The starting design is a 91-residue minibinder set against an ArnR1-like winged helix-turn-helix domain-containing protein.

Target sequence: MKVLHEPQLDTILMIEKAIIDAEDYPTRMRLWRSLPRKVQYQTYKRVLDYLEASNKIVYDEDGAIVYTGVSNDKLRALVESAIKIT

Starting design: MTFQEKLKKGYKATELIIEELKKDPEMKEELEQAEIFLKATESMIKSGVKASTKKDQIKAIKKAVKKHAKGKKVSTSPIVNLGGAILLKLN

In silico complex, binder last:
């Protein structure tokens, strides 16, 4: 059952994967239109706000989405460990 | 923390990451990406690059990565992503 104000996990993961897989830095509107599955814009915006608040994306000066997470699990562990000890 | 302070800590963090990546022959692409980012970070330190907002910091990262990936057959977006993941999470 879908909650009107909270996106489901699979929707969050699908949007994050679309950001990771983008070859360029898509704008919010271009990414939304290119999603493999239809998502209402308000749901999409809430997911983007979540990703930004969790430091997984940043918007550049042109308003394009830049991924700032680490998708490779092994590399992510190295990054987290290295940040902690420096 | 100023951006220059982030760069100096990020440089040290990236050196540690590189040393671990060298131990894993299956992560050669990630090693090359990290080495390019290390050089980009060093360049930003030496140039005294300042950036107070996340937007300016990502702009600086993009510029430095593009410069140090020039002439190499690599995608820059994974390197910028790595740089953001390291530098924008240091506080």
């Amino acid at each position: 059952m879908k909650v009107l104000h909270e996106p489901q996990l699979d929707t969050i993961l699908m949007i994050e994967k679309a950001i990771i897989d983008a070859e360029d830095y898509p704008t919010r509107m271009r990414l939304w239109r290119s999603l493999p599955r239809k998502v209402q814009y308000q749901t999409y915006k809430r997911v983007l706000d979540y990703l930004e608040a969790s430091n997984k994306i940043v918007y550049d000066e042109d308003g394009a989405i830049v991924y700032t997470g680490v998708s490779n699990d092994k590399l992510r562990a190295l990054v987290e460990s290295a940040i902690k000890i420096t | 923390m100023t951006f220059q302070e982030k760069l100096k800590k990020g440089y040290k963090a990236t050196e540690l990451i590189i040393e671990e990546l060298k131990k894993d022959p299956e992560m050669k692409e990630e090693l090359e990406q990290a080495e390019i980012f290390l050089k980009a970070t060093e360049s930003m330190i030496k140039s005294g690059v300042k950036a107070s907002t996340k937007k300016d910091q990502i702009k600086a990262i993009k510029k430095a990565v593009k410069k140090h990936a020039k002439g190499k057959k690599v995608s820059t977006s994974p390197i910028v992503n790595l740089g953001g993941a390291i530098l924008l999470k240091l506080n």

All structures and outcomes here are computed from models of the complex, and none is measured.

The binder covers two neighbouring surfaces. Its helix 1 lays Ala13, Leu16, Ile17, Glu20 and Leu21 along a hydrophobic helical face formed by target Leu75, Leu78, Val79, Ala82 and Ile85. Its helix 3 crosses the target's strands, with Ile58 against target Val58, Asp60 and Val66, while binder Lys59 and Lys62 form salt bridges with target Glu61 and Asp60, respectively. Binder helix 4 touches both surfaces. This is the first working design, and each mutant is made from and compared with the working design of the moment. Below, residues belong to the binder unless marked as the target's.

## Lys12Thr and Thr76Tyr

Lys12 in helix 1 only grazes target Thr86, as Thr76 in helix 4 does target Tyr25. Once Lys12Thr and Thr76Tyr are in the sequence, predicted affinity is lower, and neither is kept. Thr12 settles against target Thr86, while the larger Tyr76 still hardly reaches target Tyr25. These contacts do not explain the loss.

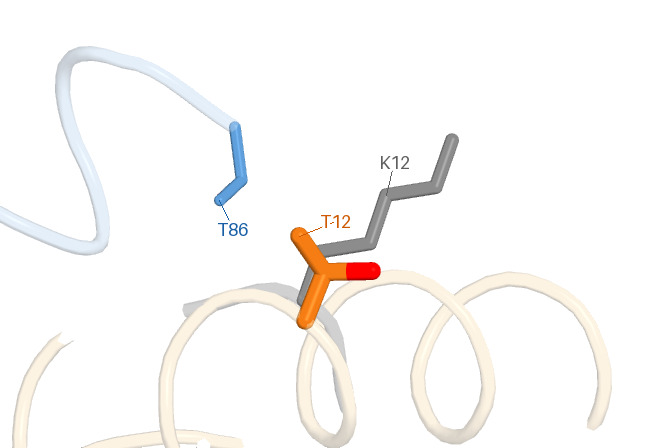
Lys12Thr beside target Thr86, with the old side chain in gray, the new one in orange and the target in blue. In every panel, a dashed line is a polar contact in that particular model; the text counts only contacts that most of the models share.

## Leu21Arg and Ile86Leu

Leu21 in helix 1 rests on target Leu75 and Leu78, and Ile86 in helix 4 on target Val79. Here is what Leu21Arg and Ile86Leu do to this binder: they sharply lower its predicted affinity. The mutant cannot be placed reliably and is dropped. A charge facing two leucines is a plausible cause, though the altered branching at position 86 may also matter.

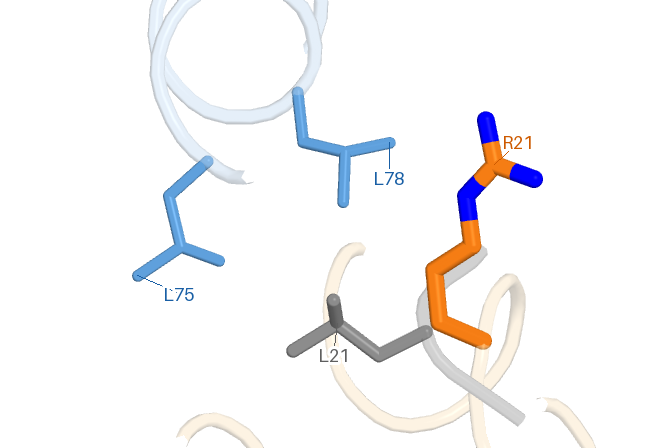
Leu21Arg with target Leu75 and Leu78.

## Glu20Val and Ala85Met

Glu20 in helix 1 leans on target Leu78, while Ala85 in helix 4 lightly touches target Thr68, Gly69, Val70, Val79 and Ile83. Following Glu20Val and Ala85Met, the target is expected to be bound far more weakly, so both are discarded.

Val20 retains target Leu78, and Met85 reaches target Val70, Arg76, Val79 and Glu80. Elsewhere, Lys54 and Leu88 lose target Val58, and Ser77 loses target Tyr25. Methionine may wedge the surfaces apart, although its effect is not isolated.

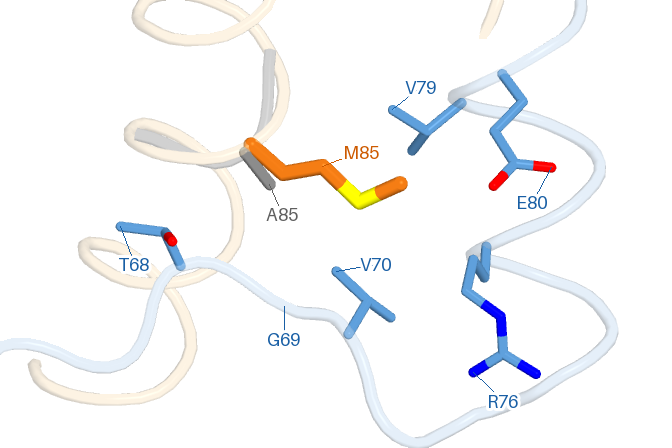
Ala85Met among target Thr68, Gly69, Val70, Arg76, Val79 and Glu80.

## Ile17Glu

Ile17 in helix 1 sits against target Val79 and Ala82. With Ile17Glu in the sequence, computed affinity is far lower, and isoleucine stays. No dependable arrangement of the complex emerges. The likely reason is the cost of stripping water from a carboxylate on a nonpolar surface that offers it no partner.

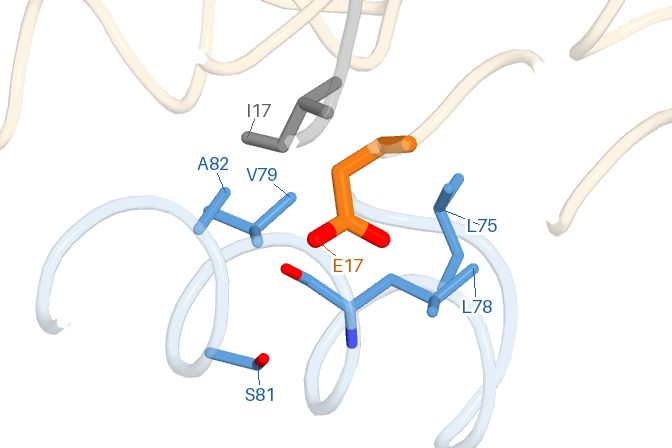
Ile17Glu facing target Leu75, Leu78, Val79, Ser81 and Ala82.

## Val49Ile

Val49 lies in a loop and has no consistent contact with the target. Val49Ile leaves this binder's predicted affinity about the same and is not adopted. Ile49 finds no lasting contact either, so the extra carbon probably has little bearing on the interface.

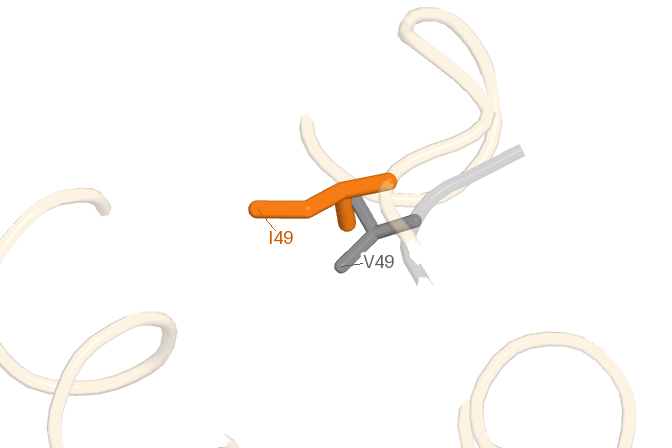
Val49Ile, with no target residue near enough to be drawn.

## Lys62Leu

Lys62 in helix 3 lies against target Tyr25 and pairs with target Asp60. After Lys62Leu, the target is predicted to be bound far worse than by the working design, which keeps its lysine.

Leu62 holds neither contact, and the contacts of Lys54 and Leu88 with target Val58 and of Ser77 with target Tyr25 also disappear. Lysine probably anchors this side by offering both a hydrocarbon stem to the ring and a charge to the carboxylate.

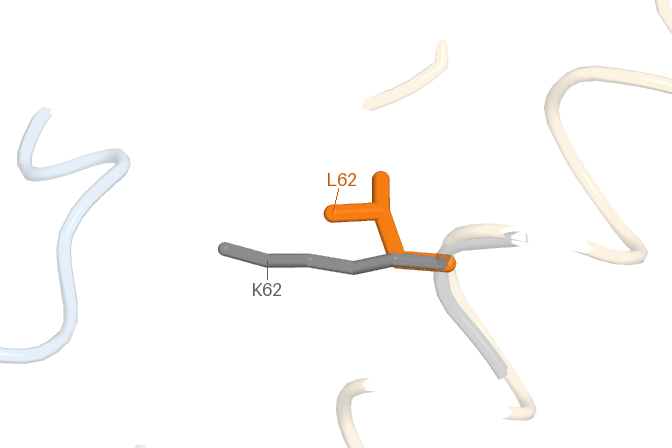
Lys62Leu, with the old binder laid onto the new pose and no target residue close enough to draw.

## Lys12Phe and Leu21Ser

In helix 1, Lys12 skims target Thr86 and Leu21 covers target Leu75 and Leu78. Once Lys12Phe and Leu21Ser are in place, modelled affinity is lower, and the pair is set aside.

Phe12 meets target Thr86, and Glu26 gains a salt bridge to target Lys74, but Ser21 keeps just a faint contact with target Leu78. Lost hydrophobic cover at position 21 may outweigh the gains, though either mutation could contribute.

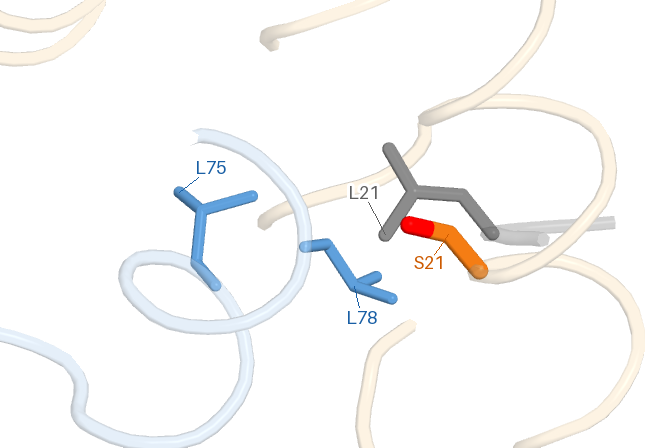
Leu21Ser next to target Leu75 and Leu78.

## Ile17Phe

Ile17Phe puts an aromatic ring where isoleucine touches target Val79 and Ala82. Its effect on this binder is a large fall in predicted affinity, and it is rejected. Phe17 contacts target Leu75, Leu78 and Val79, while Leu21 loses both of those leucines. The ring seems to displace its neighbour, suggesting that shape matters here as well as hydrophobicity.

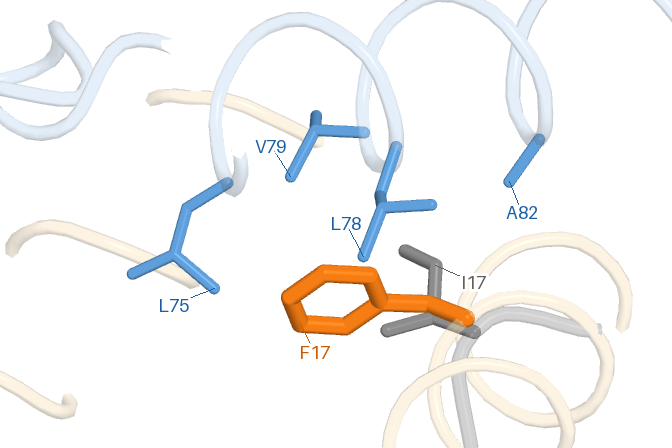
Ile17Phe against target Leu75, Leu78, Val79 and Ala82.

## Lys89Arg and Leu90Ile

Lys89, at the end of helix 4, touches target Asn55 and hydrogen-bonds to the backbone of target Thr68. Leu90, in the loop beyond, rests on target Ile83. Following Lys89Arg and Leu90Ile, the target is expected to be bound better, and this mutant becomes the working design.

Arg89 bonds to the backbones of both target Asn55 and Thr68, and joins Ile90 on target Ile83. Leu88 shifts from target Val58 to Thr68. Arginine's longer reach and extra hydrogen-bond donors plausibly help, but the gain belongs to the pair.

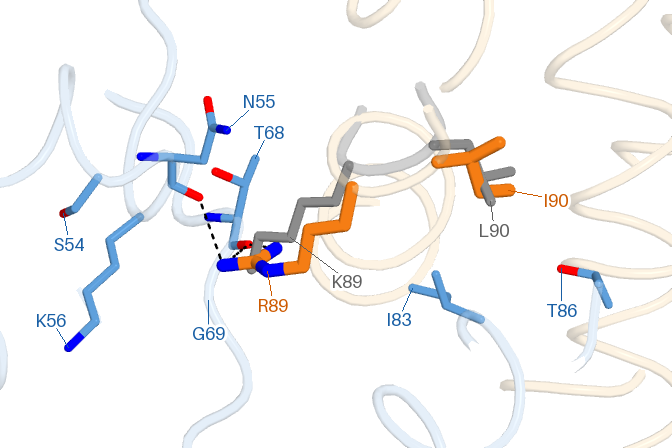
Lys89Arg and Leu90Ile amid target residues including Asn55, Thr68 and Ile83.

## Ala85Leu and Arg89Pro

Ala85 brushes target Thr68, Gly69, Val70 and Ile83, while Arg89 holds target Asn55, Thr68 and Ile83. With Ala85Leu and Arg89Pro in the sequence, predicted affinity is far lower, and neither is carried forward. The binder has no trustworthy placement. Proline cannot donate hydrogen bonds and may distort helix 4, and leucine may crowd the space that alanine fits.

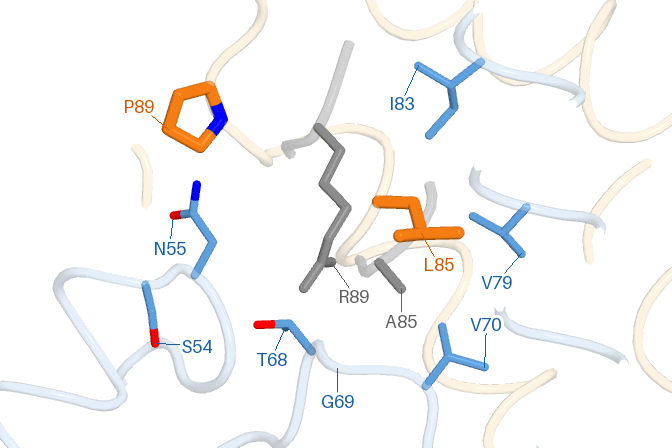
Arg89Pro and Ala85Leu laid onto the earlier design's pose, near target Asn55, Thr68, Val70 and Ile83.

## Ile58Leu and Leu82Met

Ile58 in helix 3 now sits on target Val58 and Val66, and Leu82 in helix 4 on target Leu75. Together, Ile58Leu and Leu82Met greatly reduce this binder's computed affinity and are dropped.

Leu58 trades target Val58 for Asp60, Met82 scarcely reaches target Leu75, and Lys62 loses target Tyr25. Both mutations preserve hydrophobicity, so a poorer fit at one or both sites is the likely cause.

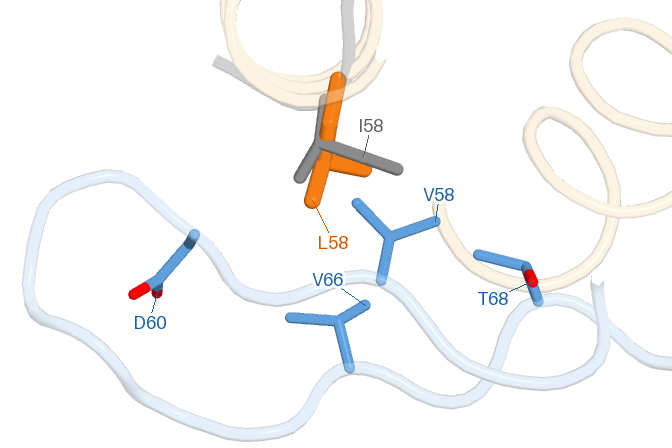
Ile58Leu over target Val58, Asp60, Val66 and Thr68.

## Ile17Tyr and Ile58Asn

In the working design, Ile17 contacts target Leu78, Val79 and Ala82, and Ile58 contacts target Val58 and Val66. After Ile17Tyr and Ile58Asn, the target is predicted to be bound far less well, so both isoleucines remain. How the mutant would sit is uncertain. A bulky ring on one hydrophobic patch and a polar amide on the other may undermine both at once.

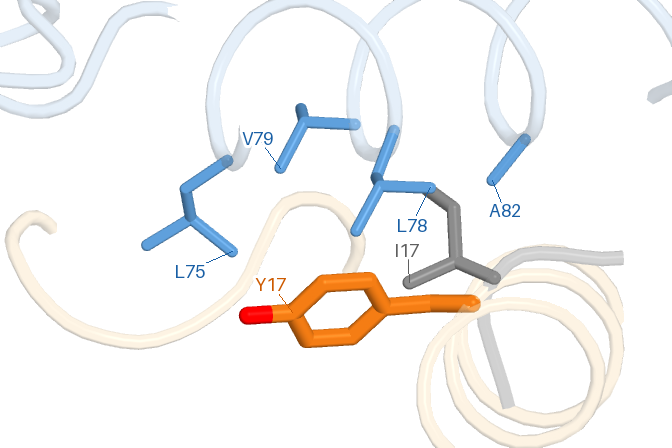
Ile17Tyr with target Leu75, Leu78, Val79 and Ala82.

## Lys12Glu and Lys50Ser

Lys12 now lies against target Thr86, and the loop residue Lys50 has no regular target partner. Once Lys12Glu and Lys50Ser are in the sequence, expected affinity is essentially unchanged, and the working design stands. Glu12 still meets target Thr86 and Ser50 stays free, suggesting that neither positive charge matters much.

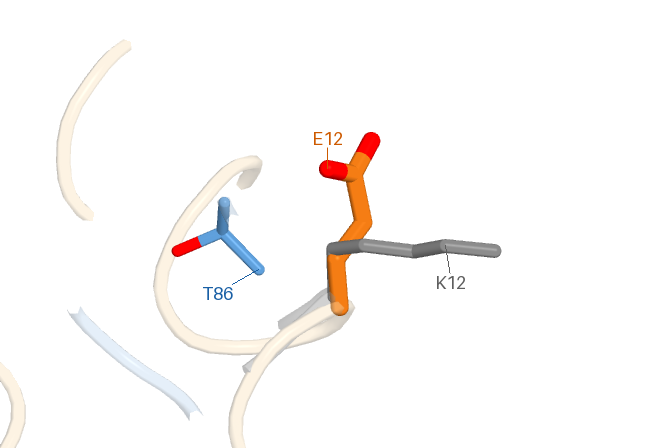
Lys12Glu beside target Thr86.

## Leu88Phe

Leu88 in helix 4 rests on target Thr68. Leu88Phe keeps this binder's modelled affinity about level and is not taken up. Phe88 spans target Val58 and Thr68, while Ile17 loses target Leu78. There appears to be room for a ring, but no net benefit from it.

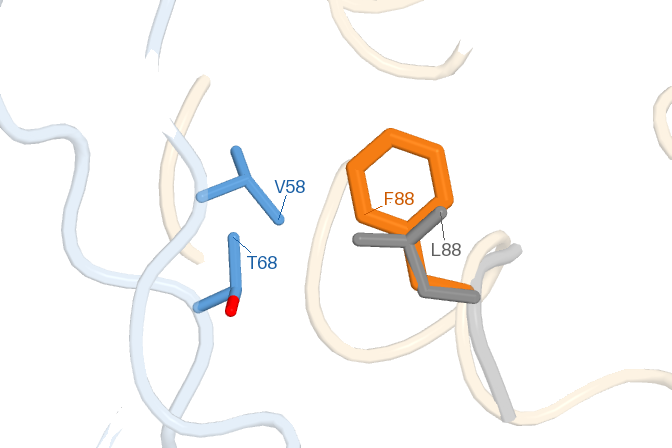
Leu88Phe alongside target Val58 and Thr68.

## Ile58Tyr and Arg89Glu

Ile58 covers target Val58 and Val66, and Arg89 bonds to the target backbone while touching target Ile83. Following Ile58Tyr and Arg89Glu, the target is expected to be bound far worse, and the mutant is discarded.

The binder shifts, with Tyr58 on target Tyr25 and Val66 and Glu89 only grazing target Val58, Thr68 and Ile83. Glutamate cannot donate bonds to backbone carbonyls and is a poor partner for isoleucine, while tyrosine may be too large for its site. Either could drive the loss.

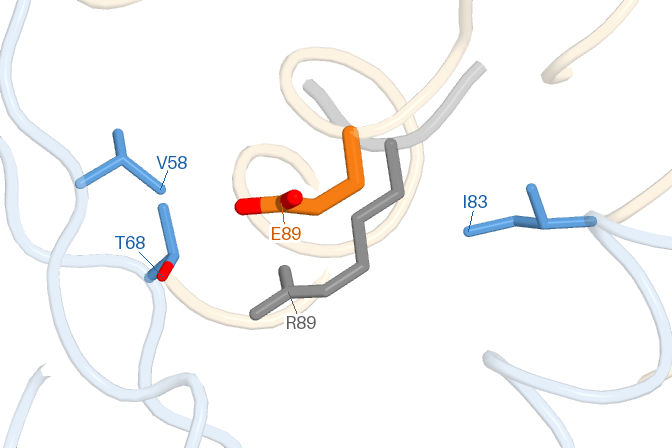
Arg89Glu near target Val58, Thr68 and Ile83, with the old binder laid onto the new pose.

## Lys54Met and Leu88Gln

Lys54 in helix 3 hydrogen-bonds to target Asn55, and Leu88 touches target Thr68. With Lys54Met and Leu88Gln in place, predicted affinity is much lower, and neither is kept.

Gln88 reaches target Val58 and Thr68, but Met54 has no stable contact, and Lys55 comes away from target Asp60 and Glu61. Losing the hydrogen bond may loosen helix 3, though a polar group at position 88 could also be costly.

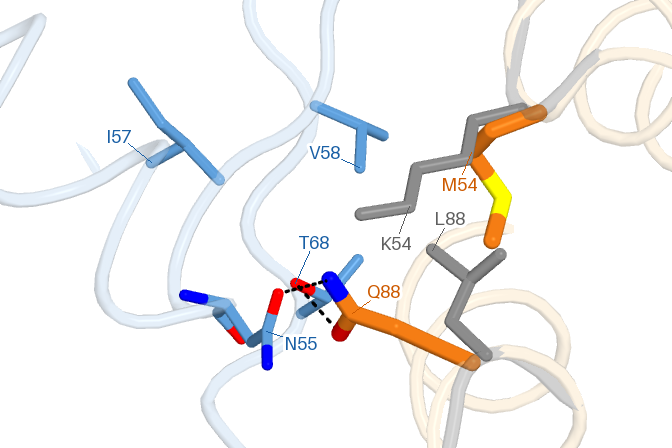
Leu88Gln and Lys54Met with target Asn55, Ile57, Val58 and Thr68.

## Glu20Tyr and Arg89Met

Glu20 leans on target Leu78, and Arg89 engages target Ile83 and the backbones of target Asn55 and Thr68. Glu20Tyr and Arg89Met leave this binder's computed affinity roughly where it is, so the working design stays.

Tyr20 retains target Leu78. Met89 gives up the hydrogen bonds but lies against target Val79, Glu80 and Ile83, and Lys9 gains a bond to the backbone of target Thr86. The new contacts may compensate for those lost.

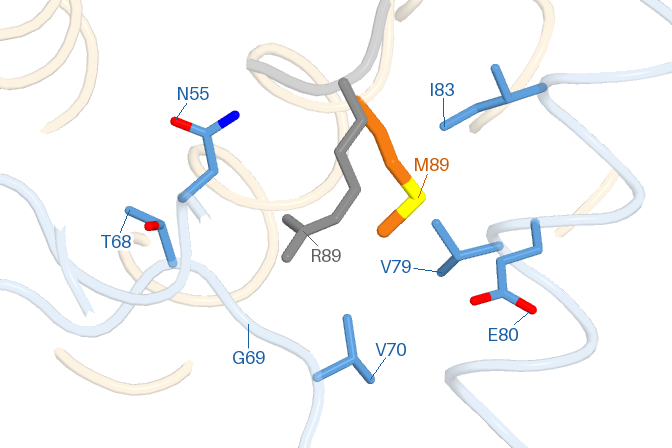
Arg89Met among target residues including Asn55, Thr68, Val79, Glu80 and Ile83.

## Ser77Lys

Ser77 in helix 4 touches target Tyr25. After Ser77Lys, the target is predicted to be bound better, and the mutation joins the working design.

Lys77 keeps that contact and hydrogen-bonds to the backbone of target Ile19, Ile20, Ala22 and Asp24, where a helix ends in a loop. A helix's C-terminal end exposes carbonyl oxygens, and lysine's positive tip probably caps them from a distance that serine cannot span.

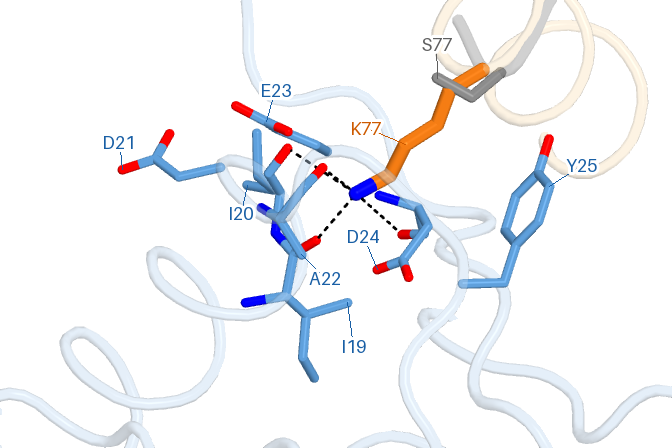
Ser77Lys beside the target stretch from Ile19 to Tyr25.

## What the target wants

The best design carries Ser77Lys, Lys89Arg and Leu90Ile, and is predicted to bind far better than the start, with a confidently modelled interface.

Final design: MTFQEKLKKGYKATELIIEELKKDPEMKEELEQAEIFLKATESMIKSGVKASTKKDQIKAIKKAVKKHAKGKKVSTKPIVNLGGAILLRIN

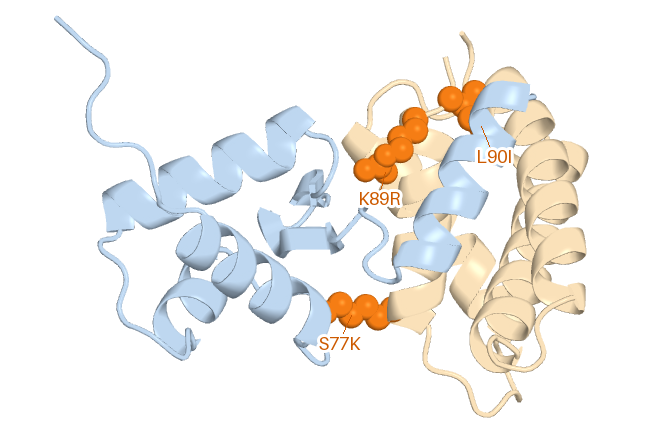
The whole final complex, with the target in pale blue, the binder in pale orange and the side chains that differ from the start as orange spheres.

On the target's hydrophobic patches, the predictions favor closely fitting aliphatic side chains. The clearest case is Ile17, where both a charge and a ring fare badly. Paired mutations suggest keeping Leu21 on the target's helical face and Ile58 on its strands. Around these patches, the predictions favor long, positive side chains: Lys62 for target Asp60 and Tyr25, Lys77 for the exposed end of a target helix, and probably Lys54 for target Asn55.

Near target Ile83, they favor Arg89 with Ile90, although Met89 is tolerated alongside Tyr20. Position 49 accepts isoleucine and position 88 phenylalanine, without gain. Bulk at position 85, polar residues at 21, and proline or glutamate at 89 look best avoided, with the caution that each appears only alongside a second mutation.